The target is an acyl-CoA thioesterase from a Deltaproteobacteria bacterium.

Target sequence: MTDEPRETAPRPLLEELFRFSHGHRVRYDEVDAQGIVGNASWLNLIQLGRIEYLRYLGLMLEGGSRSPVQAVVRRGVVDYLAPARFDDALAIRVRTAHLGNRSARLEYIVDNIDTGLRPVTAETVIVCVEMATMRSIAWPEFWRQRVMELEGENVRVGQG

Starting binder, 89 residues: MPERLEFFNFESEEEAREAAERLVAEGARLIDGAVYDPERDPDLSPGGHLVLVVLETEDGTTTLVIFGAPTEELAEKAVARFEELEAEE

The predicted pose of the binder on its target:
Amino acid sequence: MTDEPRETAPRPLLEELFRFSHGHRVRYDEVDAQGIVGNASWLNLIQLGRIEYLRYLGLMLEGGSRSPVQAVVRRGVVDYLAPARFDDALAIRVRTAHLGNRSARLEYIVDNIDTGLRPVTAETVIVCVEMATMRSIAWPEFWRQRVMELEGENVRVGQG
Amino acid sequence: MPERLEFFNFESEEEAREAAERLVAEGARLIDGAVYDPERDPDLSPGGHLVLVVLETEDGTTTLVIFGAPTEELAEKAVARFEELEAEE
Repeated sequence: MTDEPRETAPRPLLEELFRFSHGHRVRYDEVDAQGIVGNASWLNLIQLGRIEYLRYLGLMLEGGSRSPVQAVVRRGVVDYLAPARFDDALAIRVRTAHLGNRSARLEYIVDNIDTGLRPVTAETVIVCVEMATMRSIAWPEFWRQRVMELEGENVRVGQG
Repeated sequence: MPERLEFFNFESEEEAREAAERLVAEGARLIDGAVYDPERDPDLSPGGHLVLVVLETEDGTTTLVIFGAPTEELAEKAVARFEELEAEE
């Protein structure tokens, strides 16, 4: 029974994993001469999504520039899948897929509300860093608790 | 234009160079590459050398890989610089 495709089936399970979304309208300074969002601009938008995600969780209290403990990106991957253009409405979705002792892997999808396409998917590995020494340290307990509270069963907790 | 960007923010240049060498040793085909250093490109390499490589993987994906200890800001500048050079073909 159940092997019949559903005509209006939503995107697969991936979209259901994302509980946080930030709306962003593409600006003039984010596009190239052809009106298409450039690859460097996508990095900026991924960073925006991460910042707003952490702010939503209460982990970016005042912009974070003077915080003695910060999340530093160690590695990132961005897959450019479709164009986005000036004035497109984007949904930048962010989640924590894996929460380790000193690191976390964040996943991102960007959906274009106006076109129905998915211009970008991405991931970053972030590391908890003590800014006075630039050394990695364990996440504060409240950081871990806020992430697990939002993500629930969708985050893998382990060593990493 | 690359279809994928990978960037690494390492605590040392040695770690970044080892990661780059590992990708090449694993069989990725090098299409293009550049090494930026503080004396030649101070805006791109403030803390050390920044290695950019363009690889073609077995599935045909063109990947721009940035090695070094960059911030995301430096990665953005490196990508923007790379795009400018491609536009000048």

Every structure and every binding effect described here is computed by a model; none has been measured in an experiment.

## Mutant 1: E6Y

The first swap replaces E6, in the binder's first strand, with tyrosine. The model can't place the starting binder on the target with any certainty, so what E6 touches is unknown. If this binder is edited by E6Y, it is predicted to bind the target less strongly. The baseline stays as it is. Y6 has no trustworthy placement either. The swap trades a negative charge for a bulky aromatic ring, but without a reliable pose the contacts can't say why that costs anything.

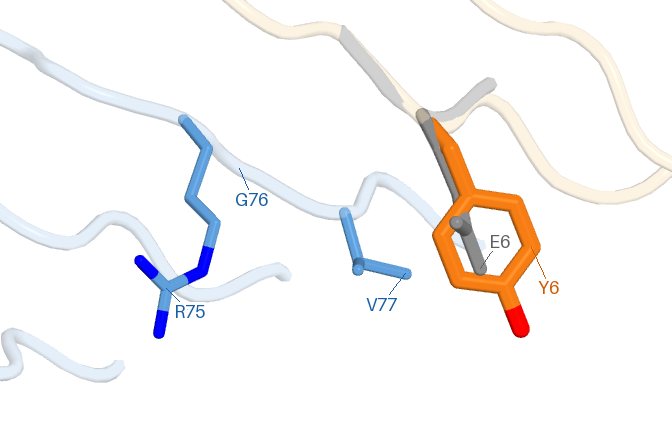
Close-up of E6Y near the target's R75, G76 and V77, with the old side chain in gray, the new one in orange and the target's residues in blue. Dashes in these pictures mark polar contacts in a single prediction; the text goes by what most predictions agree on, which may be fewer bonds.

## Mutant 2: E3L

E3 sits near the start of the same strand, and its partners are equally uncertain. The swap puts leucine there, exchanging a charged side chain for a greasy one. Let's talk about E3L: by prediction, it doesn't noticeably change binding to the target. The baseline is kept. L3 can't be placed reliably, so all that can be said is that the model seems indifferent to the loss of charge here.

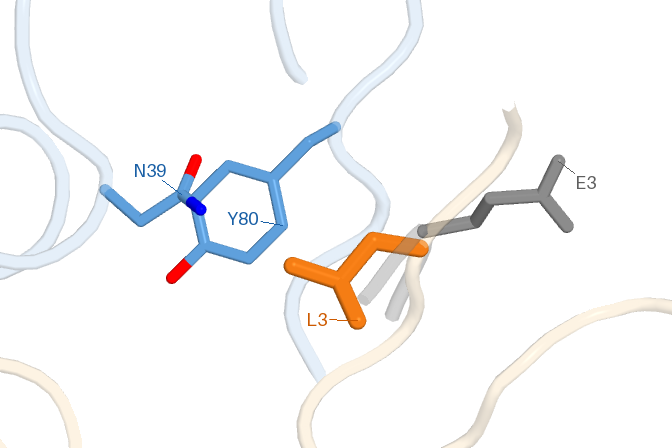
Close-up of E3L with the target's N39 and Y80.

## Mutant 3: R4M, E72D, E76A

Three swaps arrive together. R4 is in the first strand and becomes methionine; E72 and E76 are in the second helix and become aspartate and alanine. None has a known partner in the baseline. Should R4M, E72D and E76A be adopted, the target is expected to be held more weakly, so the baseline stands. The mutant still lacks a dependable pose. R4M and E76A each remove a charge, while E72D only shortens a side chain, and nothing here separates their effects.

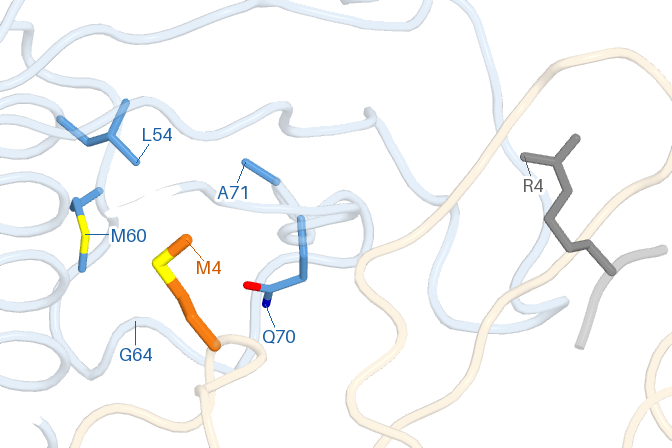
Close-up of R4M, the old binder laid onto the new pose, with the target's L54, M60, G64, Q70 and A71.

## Mutant 4: E3L, L5I, F7E

E3L returns, now with two more swaps in the first strand: L5I, a change of shape between similar nonpolar side chains, and F7E, which turns an aromatic ring into a negative charge. The baseline's contacts at all three positions remain unknown. What the E3L, L5I, F7E variant does to binding, relative to the baseline, is reduce it, according to the model. The baseline doesn't move. E3L alone looks neutral, so suspicion falls on the other two swaps or on the combination. F7E is the more drastic change, though no reliable contacts confirm its role.

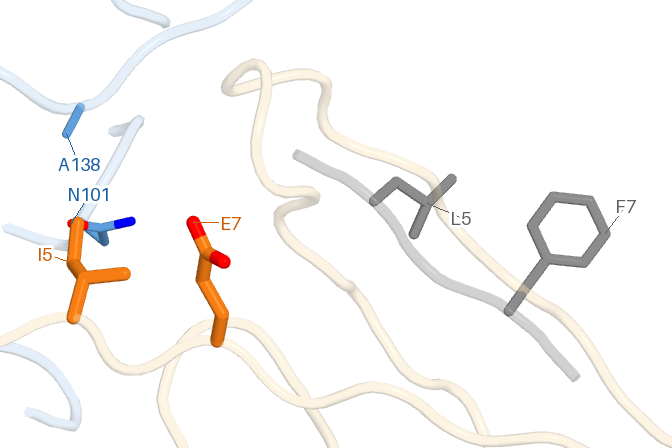
Close-up of F7E and L5I, the old binder laid onto the new pose, with the target's N101 and A138.

## Mutant 5: L5Y, F7T

The same two strand positions change again. L5 becomes tyrosine, larger and partly polar, and F7 becomes threonine, much smaller and without a ring. Their baseline partners are still unresolved. If this binder is edited by L5Y and F7T, the model expects it to bind the target less strongly, and the baseline is retained. The new side chains have no dependable placement. Both swaps alter size and polarity, so the loss can't be assigned to either one.

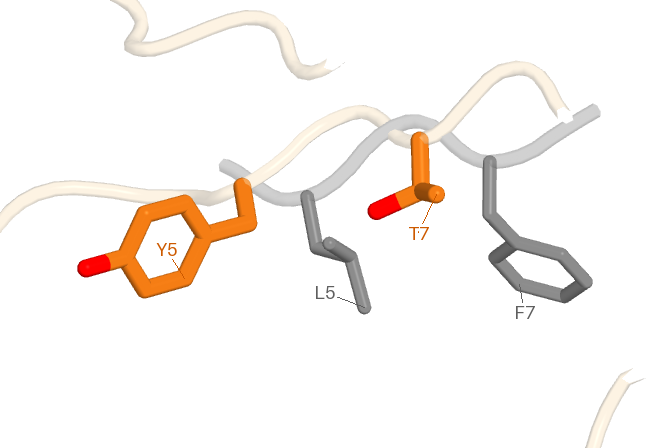
Close-up of F7T and L5Y, the old binder laid onto the new pose, with no target residue close enough to be drawn.

## Mutant 6: F7L, E72K, E76R

F7 becomes leucine, which is still nonpolar but has no ring. In the second helix, E72 and E76 become lysine and arginine, reversing two negative charges. The baseline offers no firm contacts for any of them. Let's talk about F7L, E72K and E76R: together they are predicted to hurt binding to the target. The baseline carries on unchanged. With the pose still unsettled, the cause could be the missing ring, the reversed charges or both.

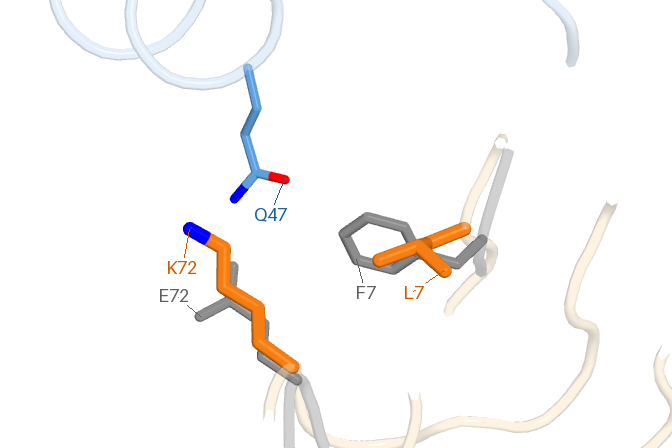
Close-up of F7L and E72K, the old binder laid onto the new pose, with the target's Q47.

## Mutant 7: F8N, E83Y

F8, next along the first strand, becomes asparagine, so a large aromatic side chain gives way to a small polar one. E83, in the second helix, becomes tyrosine. What either residue touches beforehand is unclear. Should F8N and E83Y be adopted, the target is predicted to be held more weakly, and the baseline remains. The model finds no pose it trusts for the mutant, and the contacts give no explanation.

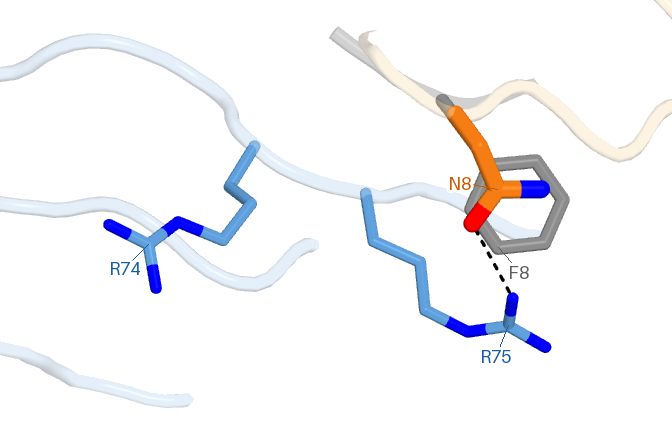
Close-up of F8N with the target's R74 and R75.

## Mutant 8: R4Q, L5V

R4 becomes glutamine, which stays polar but drops the positive charge. Its neighbor L5 becomes valine, a slightly smaller nonpolar residue. Neither has a settled partner in the baseline. What the R4Q, L5V variant does to binding, relative to the baseline, is reduce it, again as a prediction. The baseline holds. The lost charge is a plausible cause, but the pair was changed together and the pose is uncertain.

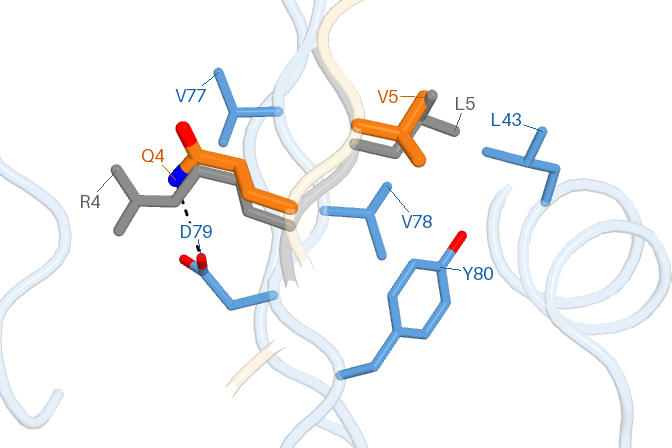
Close-up of L5V and R4Q with the target's L43, V77, V78, D79 and Y80.

## Mutant 9: E58Q

This single swap lies in a loop, well along the chain from the first strand. E58 has no known contact, and glutamine keeps nearly its size while removing its negative charge. If this binder is edited by E58Q, it is predicted to bind the target more strongly. The mutant becomes the new baseline, and the model can now place the binder with confidence. Q58 itself has no lasting contact with the target, so the contacts don't explain the gain.

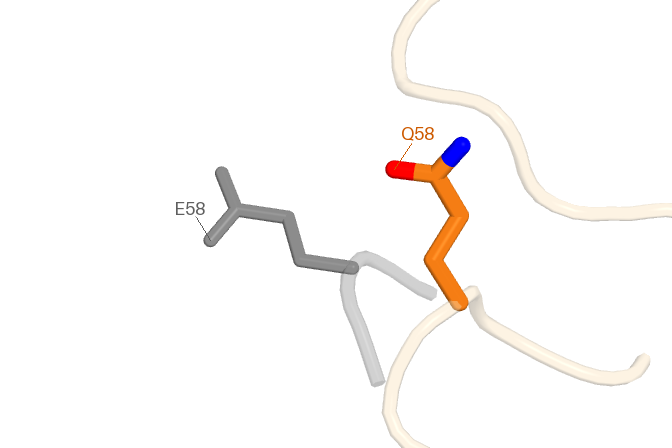
Close-up of E58Q, the old binder laid onto the new pose, with no target residue close enough to be drawn.

## Mutant 10: R4F, F7N, D43T

With a trusted pose, the old residues' jobs become visible. R4 lies against the target's V77 and forms a salt bridge with D79. F7 rests on V73, R75 and G76, and its backbone hydrogen-bonds to the backbone of G76. D43, in a loop, forms a salt bridge with R50. Let's talk about R4F, F7N and D43T: the model predicts that they hurt binding to the target badly. The baseline stays, and the mutant loses its dependable pose. A likely reason is that the swaps remove two charge pairs and an aromatic contact at once, though their shares can't be separated.

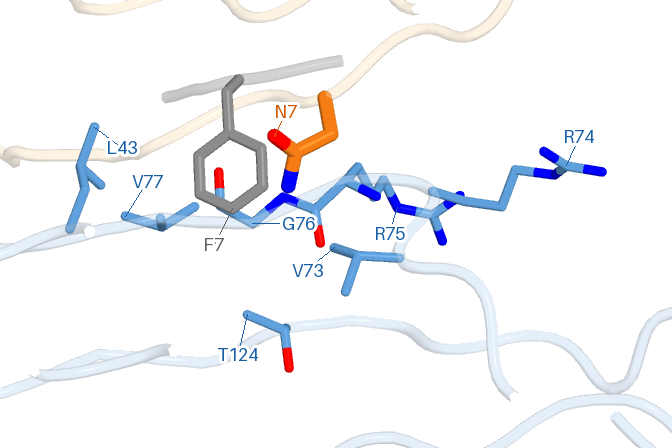
Close-up of F7N, the variant laid onto the earlier design's pose, with the target's L43, V73, R74, R75, G76, V77 and T124.

## Mutant 11: L52V

L52 is in the binder's third strand and has no steady contact with the target. Valine is also nonpolar, only a little smaller. Should L52V be adopted, the target is predicted to be held more weakly, so the baseline is unchanged. The mutant has no trustworthy pose. Since L52 doesn't touch the target, the effect is presumably indirect, and the contacts reveal no more than that.

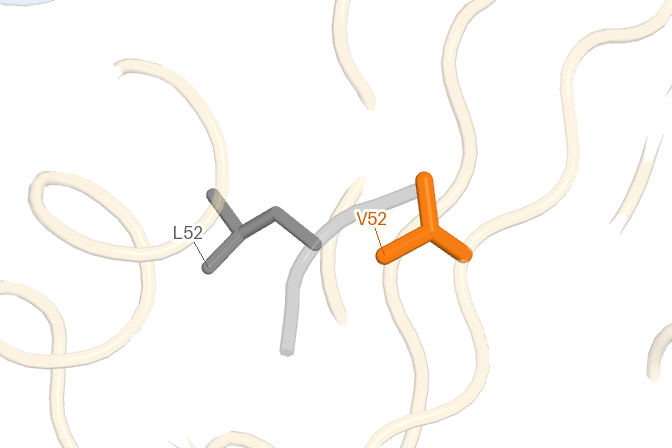
Close-up of L52V, the variant laid onto the earlier design's pose, with no target residue close enough to be drawn.

## Mutant 12: R4I, L5A

R4 still pairs with D79 and lies against V77. L5 nestles against L43, V78 and Y80, and its backbone hydrogen-bonds to that of V78. The swaps put isoleucine at 4 and alanine at 5. What the R4I, L5A variant does to binding, relative to the baseline, is reduce it severely, by the model's estimate. The baseline survives, and the mutant's pose can't be trusted. Probably the loss reflects I4 having no charge to offer D79 and A5 having little nonpolar surface, but which matters more is unknown.

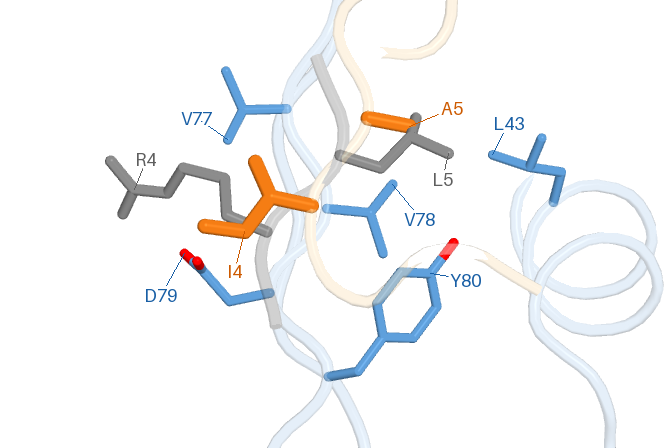
Close-up of L5A and R4I, the variant laid onto the earlier design's pose, with the target's L43, V77, V78, D79 and Y80.

## Mutant 13: G33M, L44F, L52V

L52V comes back with two partners. G33, in the second strand, becomes methionine and, like L52, has no steady target contact. L44, in a loop, rests on the target's V73 and becomes phenylalanine. If this binder is edited by G33M, L44F and L52V, it is predicted to bind the target more strongly, and the mutant becomes the baseline. F44 still touches V73, while M33 and V52 touch nothing steadily. L52V alone is predicted to hurt this same parent, so the gain depends on G33M, L44F or the combination. F44's larger nonpolar surface may contribute.

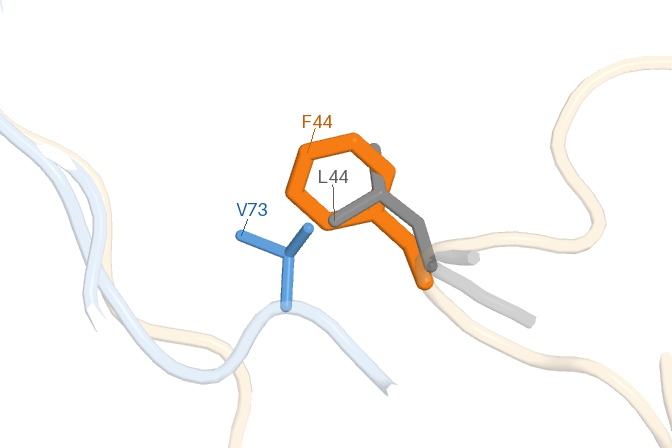
Close-up of L44F with the target's V73.

## Mutant 14: F44E

Now F44, resting on V73, is changed by itself to glutamate. Let's talk about F44E: it is predicted to hurt binding to the target. The baseline is kept. E44 makes no steady contact, and neighbors suffer too: D43 loses its backbone-to-backbone hydrogen bond with V73, and P46 loses touch with M131. Because this swap stands alone, the predicted loss belongs to it. A charged side chain is likely a poor match for nonpolar V73.

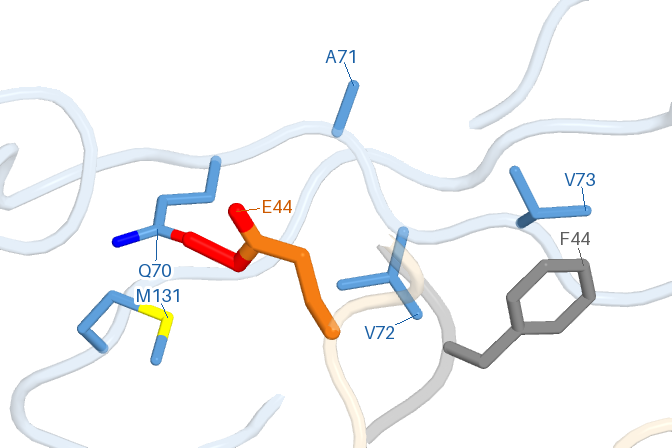
Close-up of F44E with the target's Q70, A71, V72, V73 and M131.

## Mutant 15: D32E, D41F

D32, in the second strand, and D41, in a loop, both lack steady target contacts. D32E keeps the charge and lengthens the side chain; D41F replaces a charge with an aromatic ring. Should D32E and D41F be adopted, the target is predicted to be held far more tightly. The mutant becomes the baseline. F41 now lies against L43 and N44, F7 also reaches L43, and R40 hydrogen-bonds to N44 through both its backbone and its side chain. E32 still touches nothing steadily. F41's new nonpolar contact is the likelier source of the gain, though the two swaps aren't tested apart.

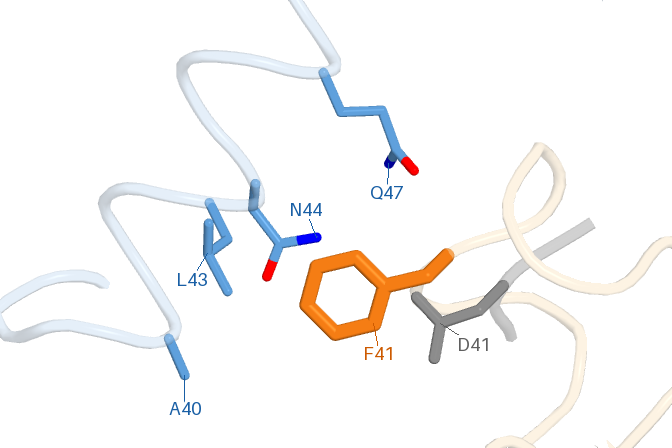
Close-up of D41F with the target's A40, L43, N44 and Q47.

## Mutant 16: F7W, F41N

F7 touches L43, V73, R75 and G76, with its backbone bonded to that of G76, and F41 covers L43 and N44. The swaps give F7 a larger ring system and F41 a small polar side chain. What the F7W, F41N variant does to binding, relative to the baseline, is reduce it drastically, the model predicts. The baseline stays put. W7 keeps the backbone bond and reaches V77, V78 and T124, but loses R75. N41 touches nothing steadily, and R40 loses both hydrogen bonds to N44. L5 trades V78 for L43, while D43 gains Q47 and F44 gains L43. These gains evidently don't compensate; the lost aromatic contact at 41 may be part of the reason.

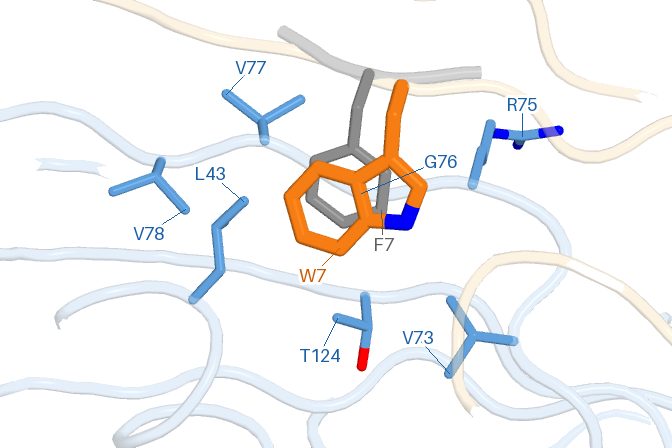
Close-up of F7W with the target's L43, V73, R75, G76, V77, V78 and T124.

## Mutant 17: P2I, F41D

P2, in the loop before the first strand, touches L81 and becomes isoleucine. F41, still against L43 and N44, becomes aspartate, the residue the starting binder has there. If this binder is edited by P2I and F41D, it is predicted to bind the target far less strongly, and the baseline is retained. The pose shifts. I2 moves to Y80, and D41 touches nothing steadily. L5 gains L43, E76 gains A40, and E72 forms a salt bridge with R50. Against that, E3 loses its contact with Y80, N9 its side-chain hydrogen bond to the backbone of V73, and E11 its salt bridge with R74. Losing nonpolar surface at 41 probably contributes, but P2I clouds the assignment.

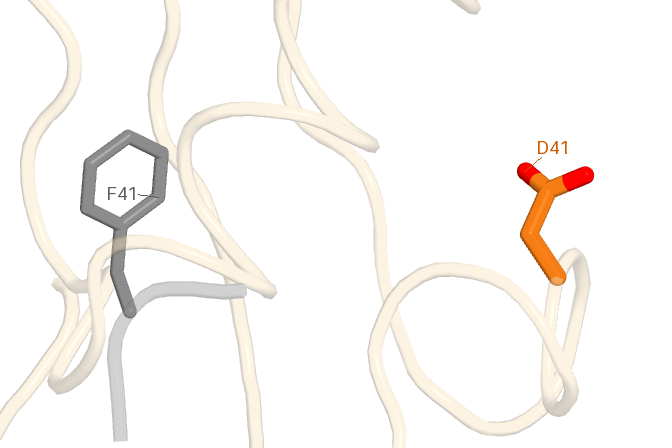
Close-up of F41D, the old binder laid onto the new pose, with no target residue close enough to be drawn.

## The best design

The overall best is the baseline set by D32E and D41F, which also carries E58Q, G33M, L44F and L52V. It is predicted to bind far better than the starting binder, in a pose the model trusts.

Final binder: MPERLEFFNFESEEEAREAAERLVAEGARLIEMAVYDPERFPDFSPGGHLVVVVLETQDGTTTLVIFGAPTEELAEKAVARFEELEAEE

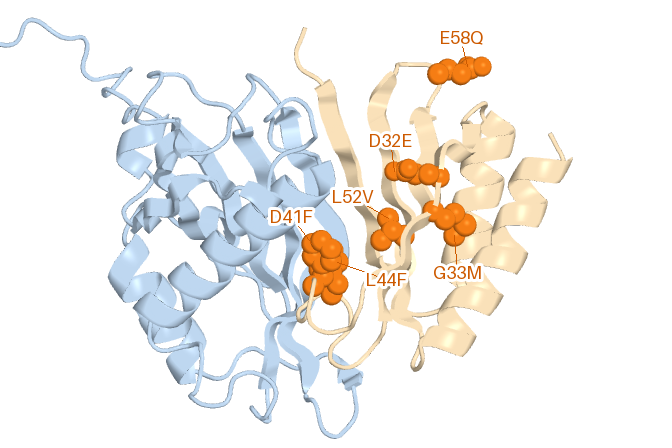
The whole final complex, with the target in pale blue, the binder in pale orange and the side chains that differ from the start as orange spheres.

## What this target wants from a binder

The predictions favor a first strand that lies along the target's R74 to Y80, joined by backbone hydrogen bonds from E3, L5, F7 and N9. Within it, position 4 wants a positive charge for D79: methionine, glutamine, phenylalanine and isoleucine all appear in weaker mutants. Position 5 favors leucine, and position 7 favors phenylalanine, since neither smaller, charged nor larger replacements do better. These swaps always came with others, so each preference is likely rather than proven. Position 3 is more forgiving, as E3L alone changes little.

The loop from R40 to P46 is the second anchor. Position 41 favors an aromatic side chain against L43 and N44; aspartate and asparagine both accompany large predicted losses, though never alone. Position 44 wants a nonpolar side chain on V73, and here the warning against glutamate is clear because it was tested singly. An acid at 43 suits R50, with D43T seen only in company.

Avoid, then, placing charge against the valines, or giving up the charge that faces D79. Be careful away from the interface too: E58Q and L52V shift the predictions without steady target contacts, so a residue that touches nothing can still matter.